The starting design is a 119-residue nanobody set against a Knr4/Smi1-like domain-containing protein from Bacillota.

Target sequence: MYQQNQSIIYPLPTDTLLQEREVAWRVKLPDDYKGFIKKENGVIPSKRYFHFEHNEKVIDRFLSILAISGEKTEEDYDIGVVSTQLEGRIVFDEDNVGMQLIPIAALFGGDFVCLNYVKETENPSICIWYHEESYELEPAIEFLANNFTEFLAMLQD

Starting nanobody: QVKLQESGGGLVQPGGSLRLSCASSVPVSSFDQVGWYRQAPGKQRELVAGINSGGSTYYADSVKGRFTISRDDAKNTVFLQMNSLTTEDTAVYYCNALRFGSGRIDDYWGQGTQVTVSS

Predicted structure:
């Protein structure tokens, strides 16, 4: 269970902060993801392994949403900070005014799990983003799950 | 300039132990992830063990219970203790570090150290 995990990054995002991020990113965050991040911001989950295409993948931690952070380690796992670090390698179309890929979990090895808004801005799928194969304006992704709840159901001890 | 240097590889009999070291030219605490990878001839490189900045560890199923990754910030070194070695553990072992740096994810690799398990 993710509650009471000491890896959770405080303060927890408020509804107001999440709405501000939705406006800035030009997307709607799914209700299941919002429910999760308001309780387990930036958590290192106890169930963190999943299998994909005959390989085992391991979550390092979920990324956080912070308004202002004075802690360097917490800033390193903020979605906004990570998105800036990835820059054009998470962008398919530089003329798009909103986010197309929003990283939400770091994997060991440098890949990320992302909300995928390429097809629509309200009901994203979940994909894996590959850092070694991604180039400017050419993100390398693969489908992982239809929604956040389905992705969480894939996680194992 | 970040440099990673592995040491501690060698020849060992099945059931034996080795301890690999990865010395860093910069503070190990500055990395977001450090991992040990291995590559056997003709095979793809695989993640064997990892440790993040918060101290959380990962182990591949094939080594769980036999290998232990640890970090010594005072020595700027990451270790891989390998016990109960088998011939399937024979590979070149690489140290890898990731830093979420300014405007990019920086990926650093050592040169590798050979581990050979043979009777």
């Amino acid at each position: 269970m993710y509650q009471q995990n000491q890896s959770i990054i405080y303060p927890l995002p408020t509804d107001t902060l999440l709405q501000e991020r939705e406006v800035a990113w030009r997307v709607k965050l799914p209700d299941d993801y919002k429910g999760f991040i308001k309780k387990e911001n930036g958590v290192i989950p106890s169930k963190r392994y999943f299998h994909f295409e005959h390989n085992e993948k391991v979550i390092d931690r979920f990324l956080s949403i912070l308004a202002i952070s004075g802690e360097k380690t917490e800033e390193d796992y903020d979605i906004g900070v990570v998105s800036t670090q990835l820059e054009g390698r998470i962008v398919f179309d530089e003329d798009n005014v909103g986010m197309q890929l929003i990283p939400i979990a770091a994997l060991f090895g440098g890949d990320f799990v992302c909300l995928n808004y390429v097809k629509e801005t309200e009901n994203p799928s979940i994909c894996i983003w590959y850092h070694e194969e991604s180039y400017e304006l050419e993100p390398a992704i693969e489908f992982l799950a239809n929604n956040f709840t389905e992705f969480l159901a894939m996680l194992q001890d | 300039q970040v440099k990673l240097q592995e040491s501690g590889g060698g020849l060992v009999q099945p059931g034996g132990s080795l301890r690999l070291s990865c010395a860093s030219s910069v503070p190990v605490s500055s990395f977001d992830q450090v991992g040990w990878y291995r590559q056997a001839p003709g095979k793809q490189r695989e993640l064997v063990a990892g440790i993040n900045s918060g101290g959380s560890t990962y182990y591949a199923d094939s080594v769980k219970g036999r290998f232990t990754i640890s970090r010594d910030d005072a020595k700027n070194t990451v270790f891989l203790q390998m016990n109960s070695l088998t011939t399937e553990d024979t590979a070149v072992y690489y140290c890898n570090a990731l830093r979420f740096g300014s405007g990019r994810i920086d990926d650093y690799w050592g040169q590798g150290t050979q581990v050979t398990v043979s009777s």

All structures and binding effects described here are inferred by computation, and none is measured. Residues are numbered sequentially along each chain, without an antibody numbering scheme.

In the nanobody's CDR1 and CDR2, Gln33 and Asn52 hydrogen-bond to target Asp60 and lie against target Phe108, while Ser56 and Thr57 bond to target Arg48. In CDR3, Phe100 and Ile105 meet target Phe112. Binder Asp32, Asp61 and Asp107 sit near like charges, the target's Asp76, Glu56 and Glu132 respectively.

## Tyrosine 58 to aspartate

Following the swap of tyrosine 58 to aspartate in CDR2, the target is predicted to be bound worse than by the starting design. The tyrosine rests against target Tyr49, Val58 and Phe108 and hydrogen-bonds to target Glu56. The mutant cannot be placed reliably, but aspartate probably gives up that packing while bringing a negative charge toward Glu56.

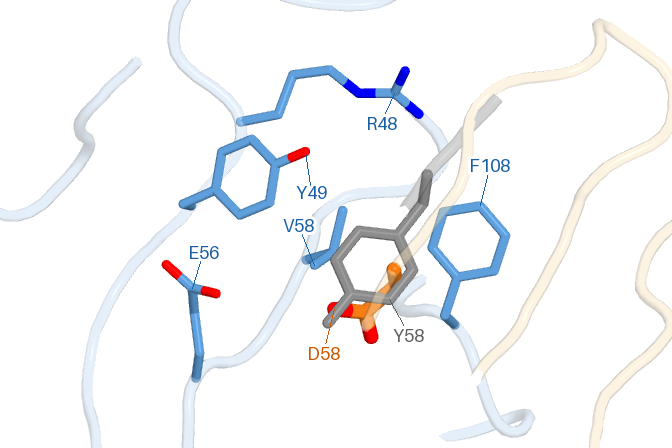
Tyrosine 58 to aspartate, with the old side chain in gray, the new one in orange, and target Arg48, Tyr49, Glu56, Val58 and Phe108 in blue. Throughout, dashed lines are the polar contacts of just the one model drawn; the text follows the consensus of the predictions, so the two can differ.

## Glutamine 33 to arginine

The mutant taking glutamine 33 to arginine in CDR1 performs worse in prediction than the parent sequence, still the starting design. Besides meeting target Asp60 and Phe108, the glutamine bonds to the backbone of target Leu107 and Gly109. Arginine might seem a natural partner for Asp60, yet no dependable complex emerges, perhaps because it is too long for the site.

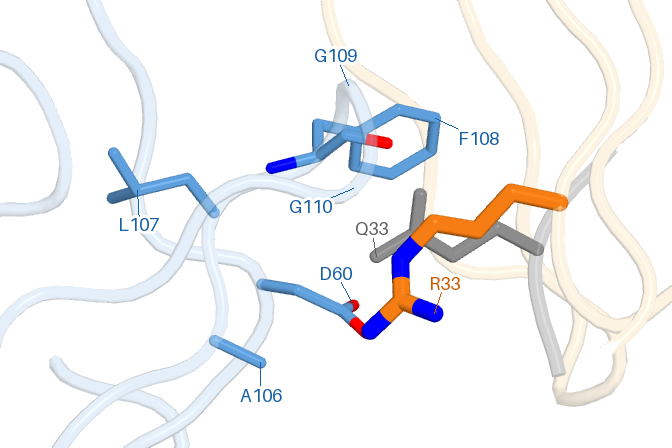
Glutamine 33 to arginine, with target Asp60 and Ala106 through Gly110.

## Arginine 104 to glycine

With arginine 104 changed to glycine in CDR3, the nanobody is expected to bind more tightly. Both residues make the same backbone-to-backbone hydrogen bond with target Gln85. Binder Ile105 gains packing against target Gly110 and His131, while binder Gly101 loses its backbone bond to Gln85. Glycine's flexibility may let the neighbouring isoleucine settle further in. The swap is carried forward.

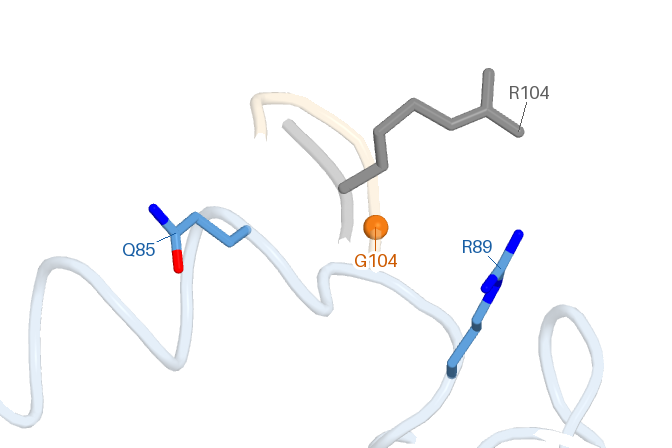
Arginine 104 to glycine, with target Gln85 and Arg89.

## Glycine 101 to isoleucine

After the swap of glycine 101 to isoleucine, the target is predicted to be bound about as well as by the new parent sequence. Either residue at this CDR3 position only grazes target Gln85, so the added hydrophobic bulk seems to find little to cover. Binder Gly103 picks up a backbone bond to Gln85 without evident benefit, and Gly101 stays.

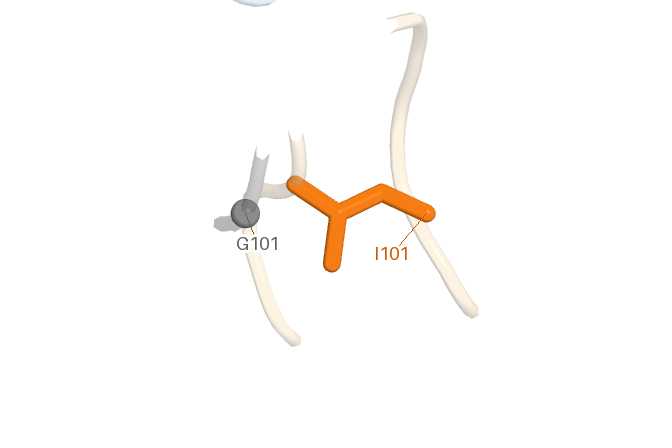
Glycine 101 to isoleucine, with no target residue near enough to draw.

## Phenylalanine 100 to glycine

Against the target, the phenylalanine 100 to glycine mutant is computed to perform far worse than the parent sequence. There, this CDR3 ring lies against target Tyr77, and without it the nanobody finds no convincing placement. Lost aromatic packing is a likely cause, possibly compounded by slack in an already glycine-rich loop.

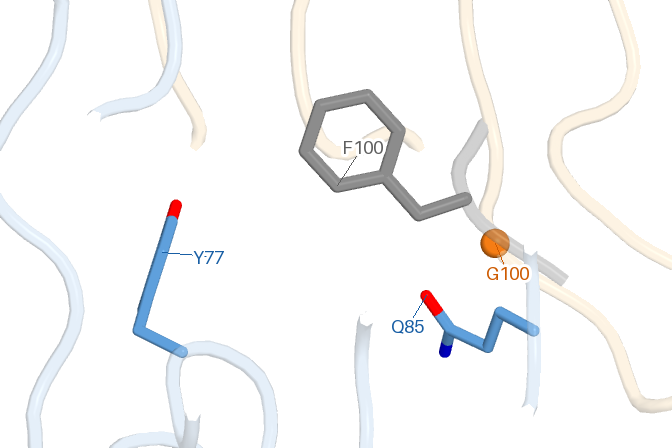
Phenylalanine 100 to glycine, with target Tyr77 and Gln85.

## Tyrosine 59 to histidine

Changing tyrosine 59 to histidine in CDR2 gives tighter predicted binding. The tyrosine only brushes target Tyr49 and Glu56, and the histidine only Tyr49, but binder Lys64 gains a hydrogen bond to Tyr49. The benefit may therefore be indirect, with the smaller ring making room for the lysine. His59 joins Gly104 in the parent sequence.

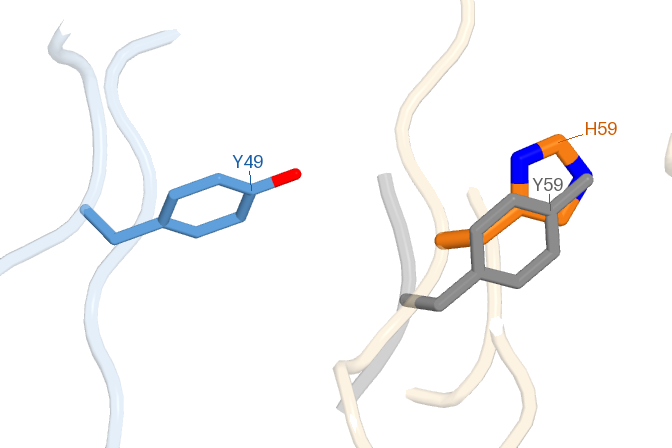
Tyrosine 59 to histidine, with target Tyr49.

## Aspartate 107 to asparagine

Following the swap of aspartate 107 to asparagine in CDR3, the target is expected to be bound worse than by the parent sequence. The aspartate hydrogen-bonds to target His131, close to the like charge of target Glu132. Asparagine removes that repulsion and bonds to Glu132 instead. The trade looks reasonable, and the contacts do not readily explain the decline.

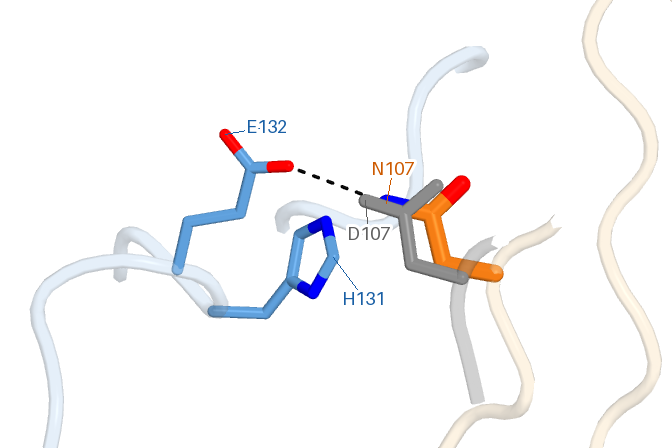
Aspartate 107 to asparagine, with target His131 and Glu132.

## Glutamine 33 to asparagine

The glutamine 33 to asparagine mutant is modelled as performing worse than the parent sequence. The shorter amide keeps its contacts with target Asp60 and Phe108 but no longer bonds to the backbone of Leu107 and Gly109. Binder Tyr58 also loses its hold on target Tyr49, Glu56 and Phe108, and binder Glu46 comes near the like-charged Glu56. New framework contacts, from Tyr37 to target Gly109 and Leu47 to target Val58, apparently fall short of compensating.

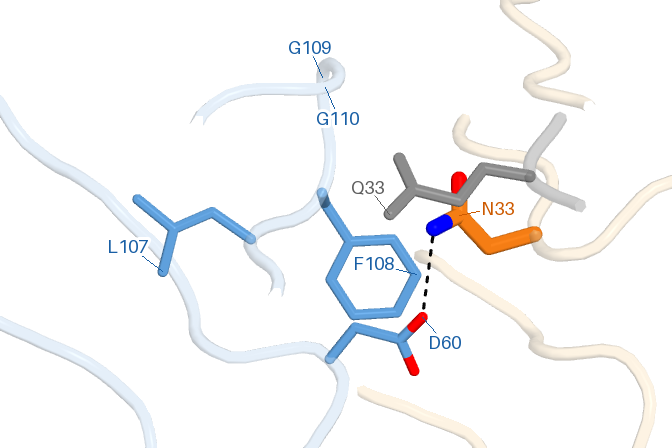
Glutamine 33 to asparagine, with target Asp60 and Leu107 through Gly110.

## Swaps at 32, 33 and 107

With aspartate 32 to asparagine, glutamine 33 to asparagine and aspartate 107 to asparagine together, the nanobody is predicted to bind far more tightly than the parent sequence. Where binder Asp32 hardly reached target Tyr77, Asn32 lies against it and bonds to it through its own backbone. Binder Asn33 holds target Asp60 and Phe108. Binder Asn107 rests on target His131 and bonds to Glu132 and the Gly109 backbone. Framework Tyr37 gains bonds to the backbone of target Phe108 and Gly109, while binder Tyr58 again loses Tyr49, Glu56 and Phe108.

Removing two negative charges near an acidic surface plausibly helps. However, two of these swaps are unfavourable alone and the one at 32 is never isolated, so the credit belongs to the combination. All three are carried forward.

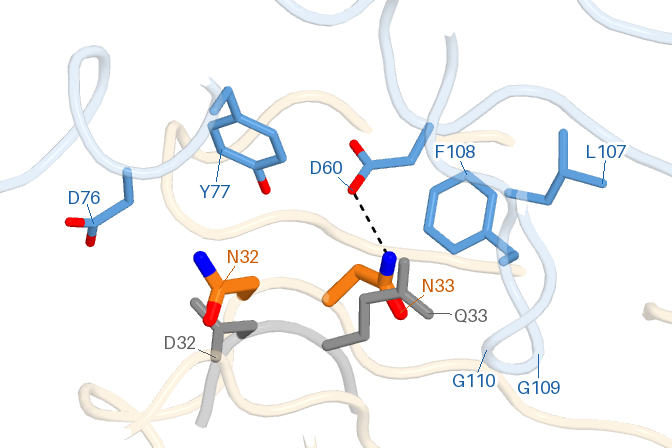
Glutamine 33 to asparagine and aspartate 32 to asparagine, with target Asp60, Asp76, Tyr77 and Leu107 through Gly110.

## Swaps at 32, 58 and 98

Following asparagine 32 to threonine, tyrosine 58 to lysine and leucine 98 to isoleucine, the target is predicted to be bound far worse than by the new parent sequence. The original residues, one in each CDR, lie against target Tyr77, Val58 and Gly110 respectively. Branching near the backbone at 32 and 98, or a charge facing hydrophobic Val58, could spoil the fit. The mutant yields no trustworthy structure, and the effects cannot be separated.

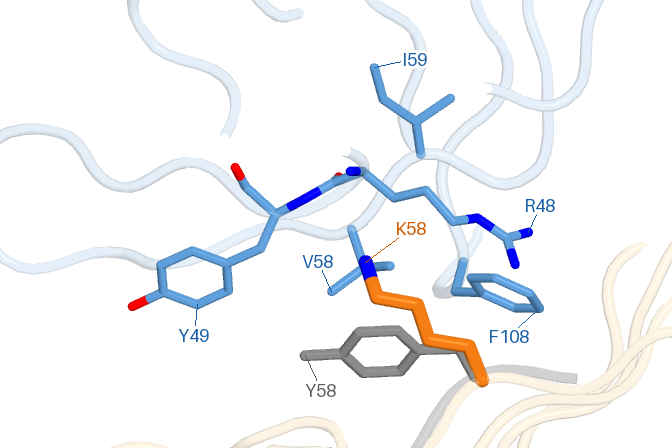
Tyrosine 58 to lysine, with the mutant laid onto the earlier design's pose beside target Arg48, Tyr49, Val58, Ile59 and Phe108.

## Asparagine 52 to phenylalanine

The asparagine 52 to phenylalanine mutant fares worse in prediction than the parent sequence. This CDR2 position exchanges a hydrogen bond to target Asp60 for packing against target Arg48, Val58 and Phe108. The nanobody shifts, and its Asn33 no longer lies against Asp60. A polar partner for that carboxylate appears to be worth more than added hydrophobic contact.

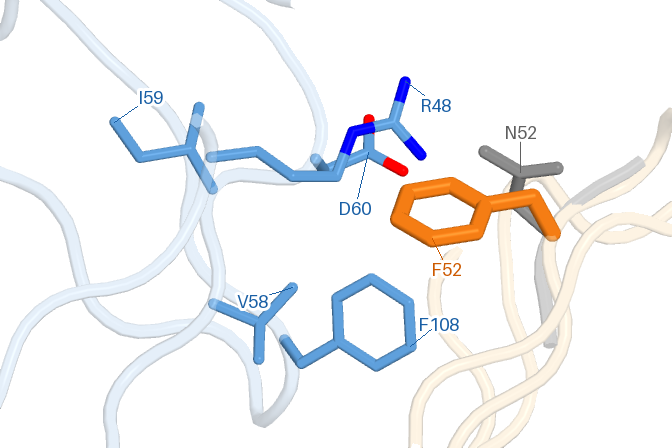
Asparagine 52 to phenylalanine, with the old binder laid onto the new pose beside target Arg48, Val58, Ile59, Asp60 and Phe108.

## Tyrosine 58 to valine

Swapping tyrosine 58 to valine loosens predicted binding. In the parent sequence the tyrosine leans only on target Val58, whereas the valine also touches target Arg48, Tyr49 and Phe108. Binder His59 and Asp61 gain backbone bonds to target Tyr49 and Glu56 respectively, but binder Thr57 loses its bond to Arg48. That loss may matter, though the contacts offer no clear explanation.

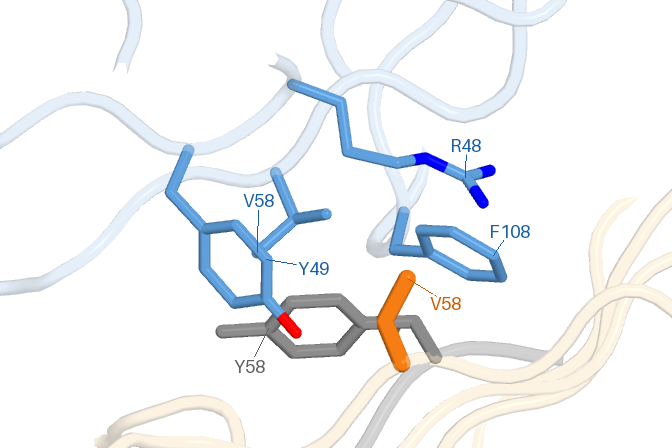
Tyrosine 58 to valine, with target Arg48, Tyr49, Val58 and Phe108.

## Swaps at 34, 57 and 101

After valine 34 to threonine, threonine 57 to proline and glycine 101 to arginine, the target is expected to be bound far worse than by the parent sequence. Locally little changes: positions 34 and 101 still skim target Phe108 and Gln85, and the backbone at 57 still bonds to target Arg48. Despite some gains elsewhere, framework Tyr37 loses part of its hold on target Phe108 and Gly109, and framework Gln44 its bond to target His54. Altered loop shape may be responsible, but no single swap can be blamed.

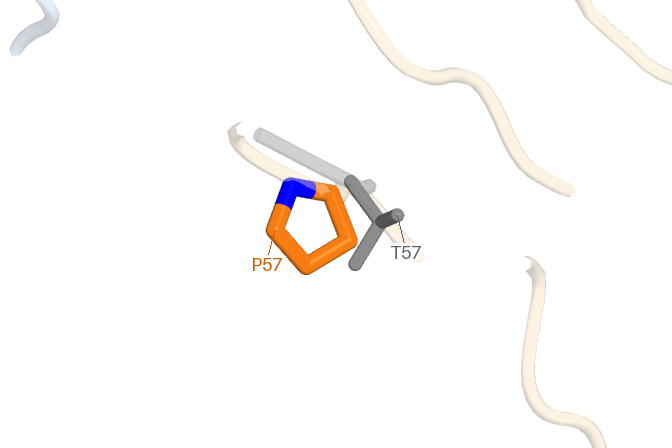
Threonine 57 to proline, with no target residue close enough to show.

## Asparagine 33 to phenylalanine

Against the target, the asparagine 33 to phenylalanine mutant is computed to perform far worse than the parent sequence. The asparagine bonds to target Asp60 and fits against Phe108. A phenyl ring cannot supply that bond, and no reliable placement is found. As with arginine here, excess bulk probably contributes.

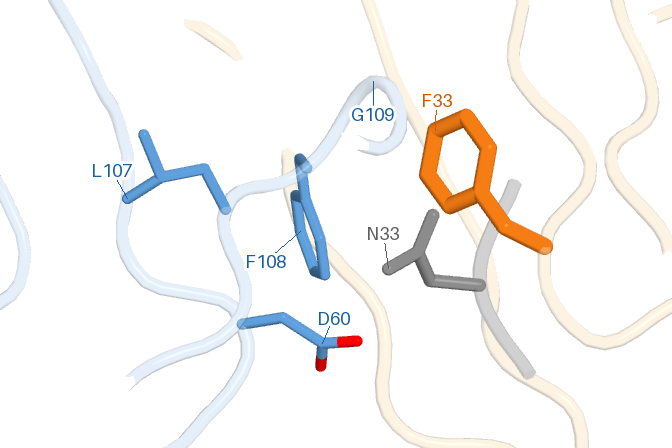
Asparagine 33 to phenylalanine, with target Asp60, Leu107, Phe108 and Gly109.

## Glycine 103 to leucine

With glycine 103 changed to leucine, the nanobody is predicted to bind much like the parent sequence. Neither residue at this CDR3 position keeps a consistent contact with the target, so the leucine probably faces solvent. The swap is not kept.

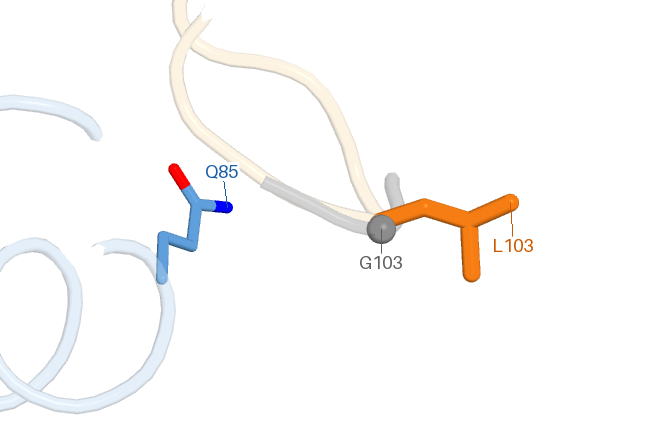
Glycine 103 to leucine, with target Gln85.

## The resulting design

The best design carries aspartate 32 to asparagine, glutamine 33 to asparagine, tyrosine 59 to histidine, arginine 104 to glycine and aspartate 107 to asparagine. It is predicted to bind far better than the start, with a confidently modelled interface.

Final nanobody: QVKLQESGGGLVQPGGSLRLSCASSVPVSSFNNVGWYRQAPGKQRELVAGINSGGSTYHADSVKGRFTISRDDAKNTVFLQMNSLTTEDTAVYYCNALRFGSGGIDNYWGQGTQVTVSS

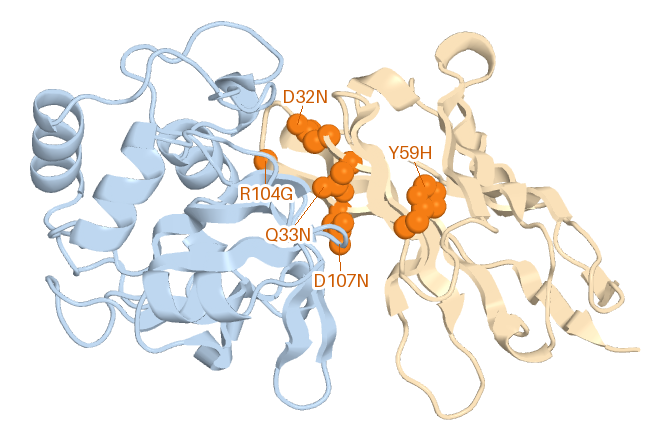
The whole final complex, with the target in pale blue, the binder in pale orange and the side chains that differ from the start as orange spheres.

The predictions favor small polar side chains facing this target's acidic residues: binder Asn33 and Asn52 at Asp60, and Asn107 at Glu132. The asparagines at 32, 33 and 107 are best kept as a set. Hydrophobic contact comes largely from CDR3, where aromatic Phe100 meets target Tyr77, Val82 and Phe112, and aliphatic Ile105 meets Val82, Leu86, Phe112 and His131. Glycine is favored at binder position 104, tyrosine at 58 and histidine at 59. Binder Tyr37 and Asn96 bond to the target's Gly109 backbone, although neither is varied here.

The predictions disfavor bulky residues at binder positions 33 and 52, loss of the ring at 100, and aspartate or valine at 58. Hydrophobic side chains at 101 or 103 bring no expected gain, and extra contacts alone do not mean tighter predicted binding.